Client: The target is a universal stress protein from Deferribacterales.

Target sequence: MSYKHILSLTDFSEYSKKAVEEAATIARCQGSKLTIMHVAHDQSQFQLYINENQYKDIKKKIDVEIEEKFSKLEEEIPVLKELEWESYVRRGTPYIESLYEMENGNYDLVVLGSHGEGGFKRIVHGSTAGKILRHSPISVLITKI

Starting minibinder: ERAEALRNEEALRELERLLEEAANDPSGRIVVRAVLEVLEESDDPSVVSQEHIQAMRDFLAQQ

Predicted starting complex, target first:
């Protein structure tokens, strides 16, 4: 059984980049399409502190920085140069947007990393990864540090 | 004035809480940096005081 389209989730942390590298290695070996997705934090709560023009500028600056982080991935993860991949950004709550993408896209594997020294336990008990693991409509690969 | 001061104190506590949550999440730092840059470059008055701006600076400097 091979995967045709792999979804790799990243928050640009070192842990998530290791997960992206593993997803890329699988995609290269199987000839899979790879989408690397970031879920940007919902900025709407800052509207309490800022006017509409400031809010628009903040959105633009966040989009630019995210684009810059994606542009650096091939340098940071050289295996990405050996396959076809694309970047994708959603906005909102990470696990909700990730599940929505998995339900409405054509993915057959989602790859994500663990966070911090709490490791697998913290992921399972309330993190984005734990909620994805319990509710995913597709196969889930959780990489360890 | 008193009501506004209480609202600003509540807003500062919420901002500090959000910064604490973002401390372990690099994508949260992207948001904080963008907010700080816009507020520092803006001519517009905002409800965000210089005290709030300094808190964001201190947060970013500790990383």
């Amino acid at each position: 059984m091979s995967y045709k389209h792999i979804l790799s989730l990243t928050d640009f942390s070192e842990y998530s980049k290791k997960a992206v590298e593993e997803a890329a290695t699988i995609a290269r070996c199987q000839g899979s399409k790879l989408t690397i997705m970031h879920v940007a934090h919902d900025q709407s709560q800052f509207q309490l502190y800022i006017n509409e023009n400031q809010y628009k500028d903040i959105k633009k600056k966040i989009d630019v920085e995210i684009e810059e982080k994606f542009s650096k991935l091939e340098e940071e993860i050289p295996v990405l140069k050996e396959l076809e991949w694309e970047s994708y950004v959603r906005r909102g709550t990470p696990y909700i947007e990730s599940l929505y993408e998995m339900e409405n896209g054509n993915y057959d594997l989602v790859v994500l990393g663990s966070h911090g020294e709490g490791g697998f336990k913290r992921i399972v008990h309330g993190s984005t990864a734990g909620k994805i693991l319990r509710h995913s409509p597709i196969s889930v690969l959780i990489t360890k540090i | 004035e008193r009501a506004e001061a209480l609202r600003n104190e509540e807003a500062l506590r919420e901002l500090e809480r959000l910064l604490e949550e973002a401390a372990n999440d690099p994508s949260g730092r992207i948001v904080v940096r963008a907010v700080l840059e816009v507020l520092e470059e803006s001519d517009d008055p905002s409800v965000v005081s210089q005290e709030h701006i300094q808190a964001m600076r201190d947060f970013l400097a500790q990383q």

Consultant: All structures and binding outcomes here are computed predictions, not assay measurements.

Client: The first candidate makes the binder swaps L18F+E41A. What happens?

Consultant: Predicted binding is about level with the start, which remains the reference, our best design so far. Position 18, in the first helix, trades packing on target Q45 for H41 and F46. Binder A41 loses the salt bridge to target K61, so the effects may cancel.

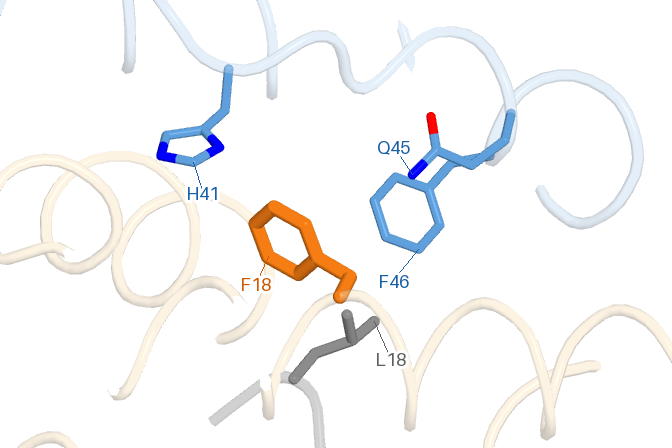
L18F beside target H41, Q45 and F46, with the old side chain gray, the new one orange and target residues blue. Here and below, any dashes link polar atoms that lie close in one sampled model; the text goes by what most predictions agree on, which may be fewer bonds.

Client: What about R33Y+L39P?

Consultant: It is predicted to bind worse, with no reliable pose. Tyrosine cannot keep R33's salt bridge to target E65, and proline may distort the second helix. Either could be responsible.

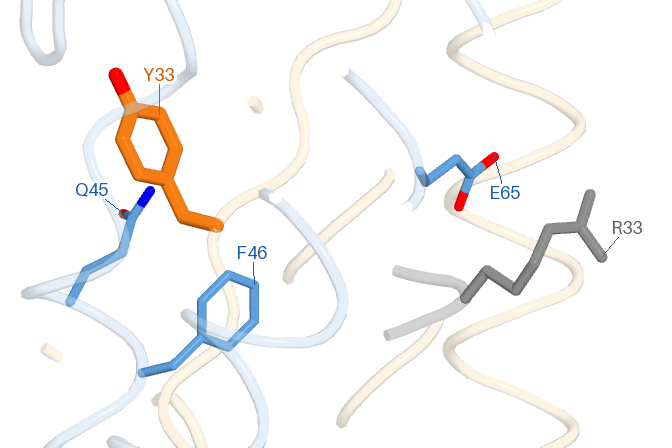
R33Y laid onto the earlier pose, with target Q45, F46 and E65.

Client: And E20D+V31L+V38T?

Consultant: No real change is predicted, so the reference stays. In the second helix, L31 keeps target H41 but loses F46 and I62, while T38 exchanges packing on target K61 for a hydrogen bond to D57. Position 20 makes no lasting contact either way.

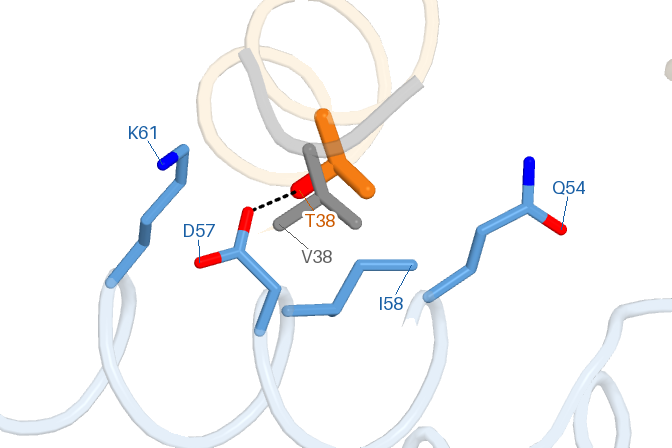
V38T with target Q54, D57, I58 and K61.

Client: How does L18F+V31L+S42A fare?

Consultant: A predicted gain makes this the new reference. F18 packs on target Q45 and F46, L31 on H41, Q43 and F46, and binder L15 also reaches F46. Covering that aromatic ring with nonpolar side chains plausibly outweighs losing S42's hydrogen bond to target Q54.

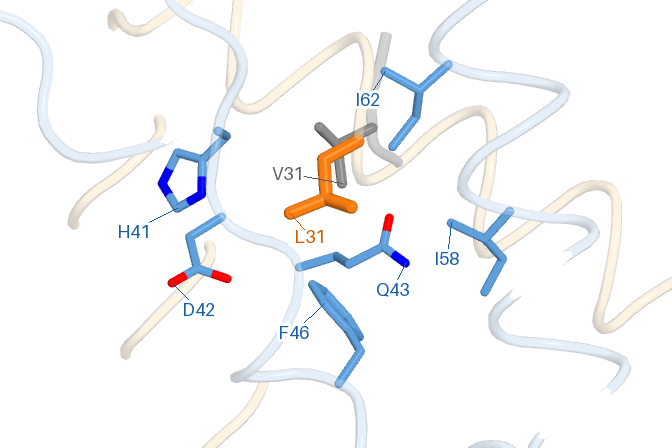
V31L with target H41, Q43, F46 and neighbors.

Client: From there, L31F+A34Q?

Consultant: That is a predicted loss, and the binder's placement becomes uncertain. L31 sits against target F46, and A34 against I58 and I62. Larger side chains may crowd this close packing.

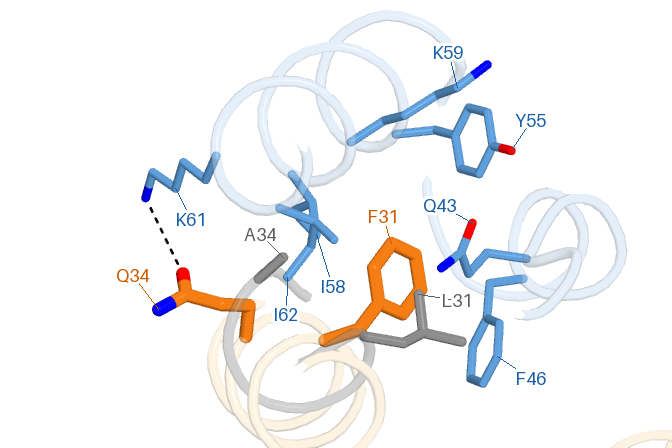
L31F+A34Q with target Q43, F46, I58, I62 and neighbors.

Client: What does E14R+L31D+E37A do?

Consultant: It is predicted to bind far worse, without a dependable pose. Aspartate puts charge where leucine covers target F46, a likely penalty. However, A37 also removes a salt bridge to target K61, and R14 replaces a glutamate grazing L48, so the blame is unassigned.

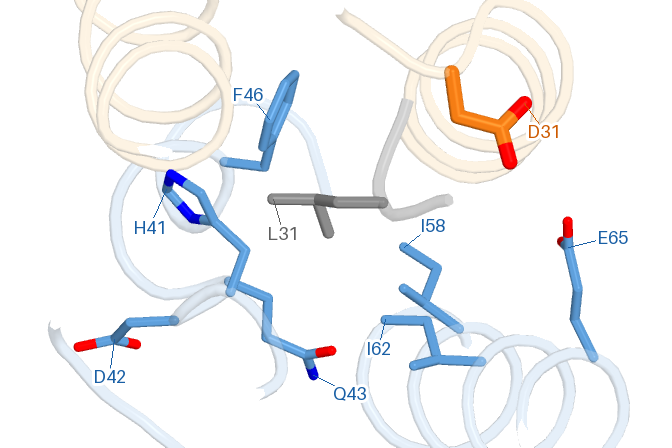
L31D laid onto the earlier pose, with target H41, Q43, F46 and neighbors.

Client: Next is E14Y+E41W.

Consultant: The prediction is a loss, with no trustworthy pose. E14 only brushes target L48, while E41 pairs with K61. An earlier candidate gives up that salt bridge without a net loss, so the aromatic bulk may matter more.

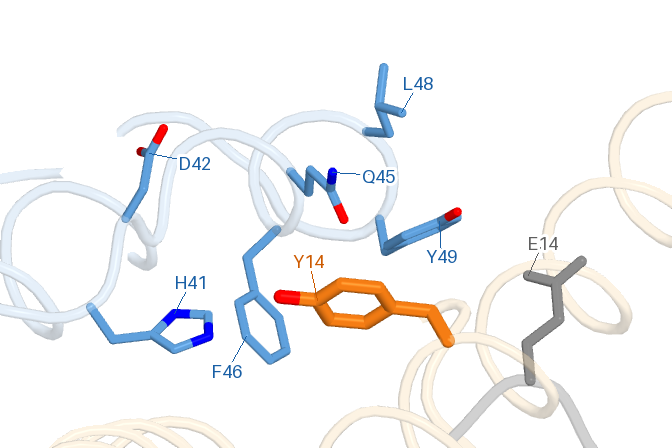
E14Y with target F46, L48, Y49 and neighbors.

Client: And I30R+V38Y?

Consultant: This one is predicted to bind worse and finds no convincing pose. I30 lies on target I62, E65 and K69, and V38 on Q54, D57, I58 and K61. A long charged chain or a large ring may fit poorly against this target helix.

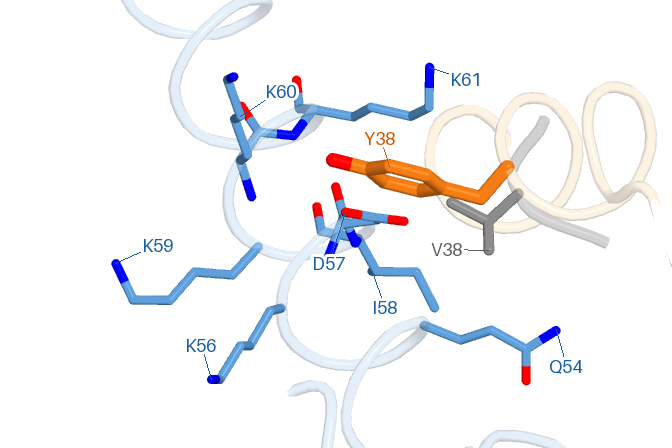
V38Y laid onto the earlier pose, with target Q54, D57, I58, K61 and neighbors.

Client: What about V38T+H52A?

Consultant: It is predicted to bind better and becomes the reference. Threonine, similar in size to valine, retains packing on target Q54, D57 and I58 and hydrogen-bonds to D57. In the third helix, A52 gives up histidine's contact with target Y49. V38T also appears in a neutral candidate, so it cannot take sole credit.

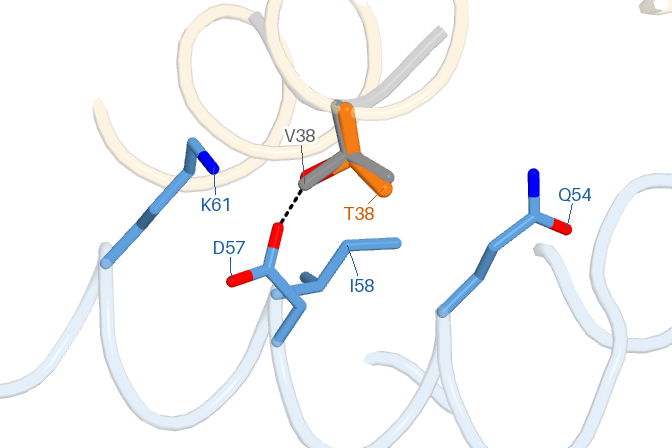
V38T with target Q54, D57, I58 and K61.

Client: Then A42S+D43G, in the loop after the second helix?

Consultant: This predicted gain carries forward. Restored S42 hydrogen-bonds to target Q54, including through the backbone, where alanine hardly reaches it. G43 replaces a noncontacting aspartate and may let the loop settle. Binder T38 also gains a hydrogen bond to target K61.

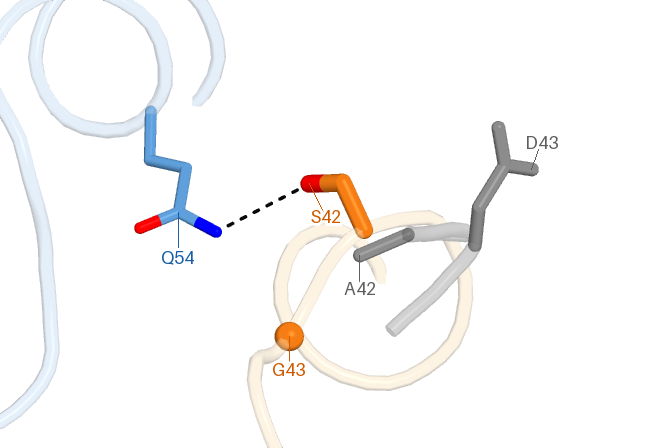
A42S+D43G beside target Q54.

Client: How about E14R+A22Y?

Consultant: Predicted binding holds steady, and neither swap is kept. R14 packs on target L48 and Y22 on H41, where the old residues have no stable contact. The added contacts don't explain the flat result.

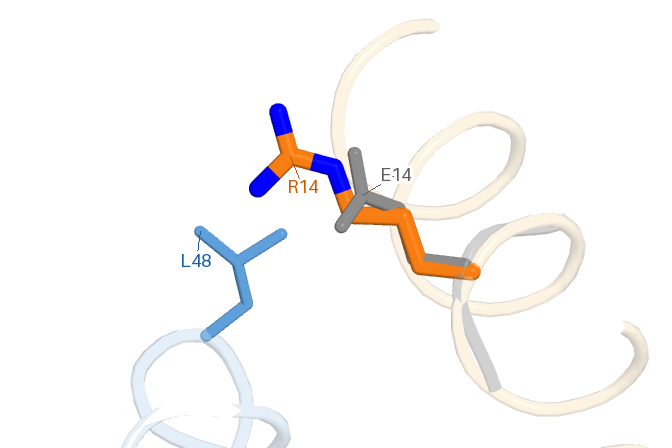
E14R beside target L48.

Client: And F18T+F59W?

Consultant: The pair gives a predicted loss. T18 still touches target Q45 and F46 but offers less surface than a ring, and binder A11 loses its packing on target L48 and Y49. Position 59 stays off the interface, though tryptophan could affect the fold.

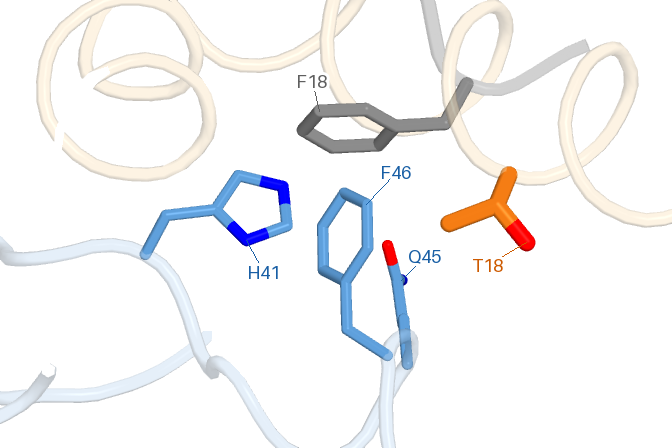
F18T with target H41, Q45 and F46.

Client: What comes of F18Y+E21R?

Consultant: It is predicted to bind better, giving a new reference. Tyrosine preserves the ring's packing on target Q45 and F46, and adds packing and a hydrogen bond at H41. R21 hydrogen-bonds to target Q45, which glutamate does not steadily reach. Both may contribute.

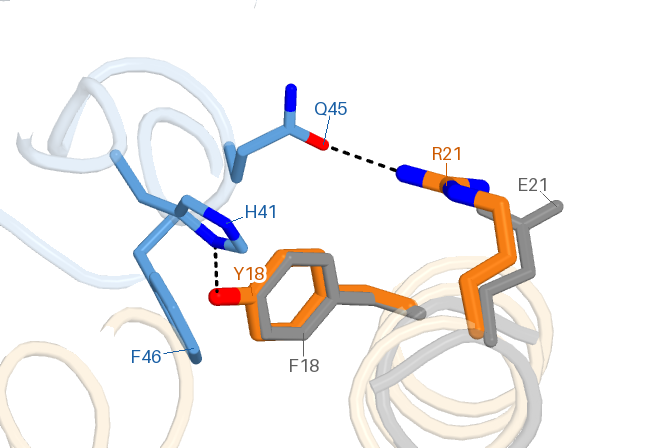
F18Y+E21R with target H41, Q45 and F46.

Client: Now A11R+N24G+V48P?

Consultant: A loss is predicted. R11 keeps alanine's contacts with target L48 and Y49, P48 still rests on Y49, and position 24 remains out of contact. Elsewhere, R21's hydrogen bond to target Q45 and S42's backbone bond to Q54 disappear, suggesting an indirect shift.

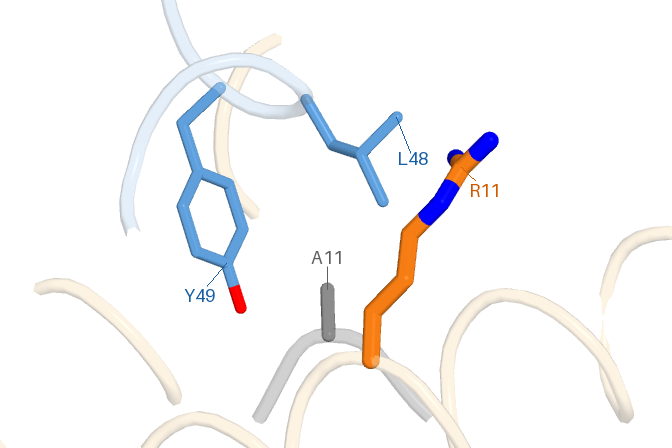
A11R with target L48 and Y49.

Client: What about E1S+E14R?

Consultant: The reference moves to this candidate on a predicted gain. Unlike glutamate, R14 packs on target L48, presumably through its long carbon chain, while position 1 stays clear of the target. E14R with A22Y is neutral, so the benefit may depend on context or on E1S.

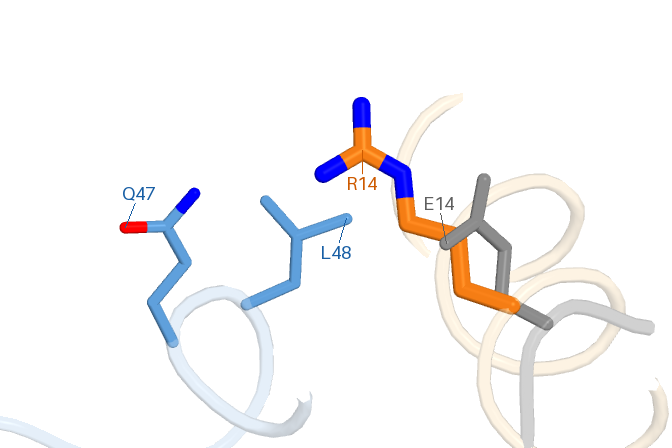
E14R with target Q47 and L48.

Client: And I30N+V47A?

Consultant: That brings a large predicted loss. Polar N30 scarcely reaches target I62, E65 and K69, where isoleucine packs, and A47 loses valine's contact with target Y49. Nonpolar packing shrinks at separate sites, and either could dominate.

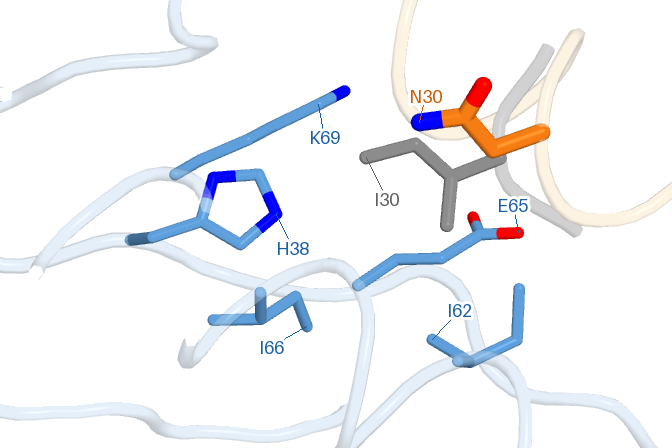
I30N with target I62, E65, K69 and neighbors.

Client: How does Y18E+G28A fare?

Consultant: It is predicted to bind far worse. E18 loses the ring's contacts with target H41 and F46 and only skims Q45. Position 28 grazes target H41 before and after, so losing the aromatic side chain is the likelier cause.

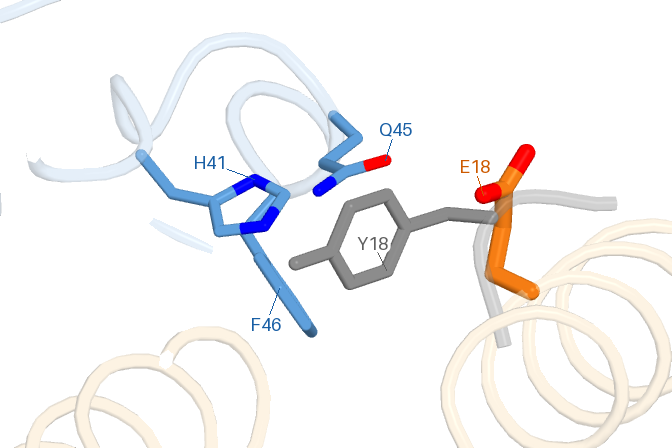
Y18E with target H41, Q45 and F46.

Client: Which design is best overall?

Consultant: The reference set by E1S+E14R, predicted to bind far better than the start, with a confidently modelled interface. In all, it carries E1S+E14R+L18Y+E21R+V31L+V38T+D43G+H52A.

Final sequence: SRAEALRNEEALRRLERYLERAANDPSGRILVRAVLETLEESGDPSVVSQEAIQAMRDFLAQQ

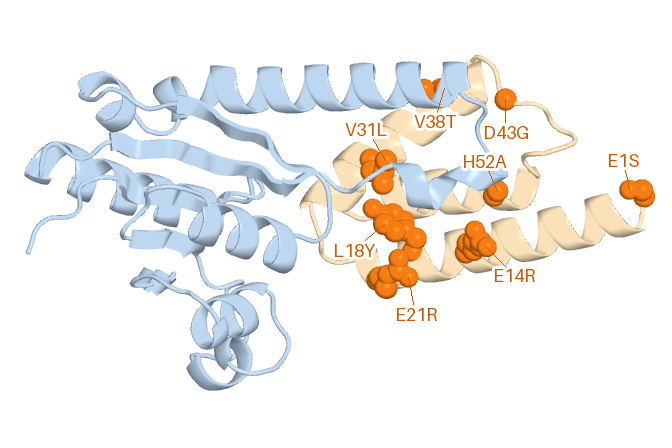
The final complex, with the target pale blue, the binder pale orange and side chains that differ from the start as orange spheres.

Client: So what does this target want from a binder?

Consultant: The predictions favor nonpolar cover for target F46 and Y49, edged by hydrogen bonds. Around F46, that means an aromatic at binder position 18, preferably tyrosine to bond with target H41, and aliphatic residues at 15, 31 and 35. Binder A11, V47 and V48 cover target Y49, while arginines at 14 and 21 reach target L48 and Q45.

Along the target helix from Q54 to K69, they favor isoleucine at binder position 30, alanine at 34 and compact threonine at 38. Serine at 42 bonds to target Q54, and binder R33 and E41 pair with target E65 and K61.

They disfavor small or acidic residues at 18, polar or charged ones at 30, aspartate at 31, extra bulk at 31, 34 or 38, trimming V47, and proline within the second helix. Each warning comes from combined swaps, so the individual causes remain inferences.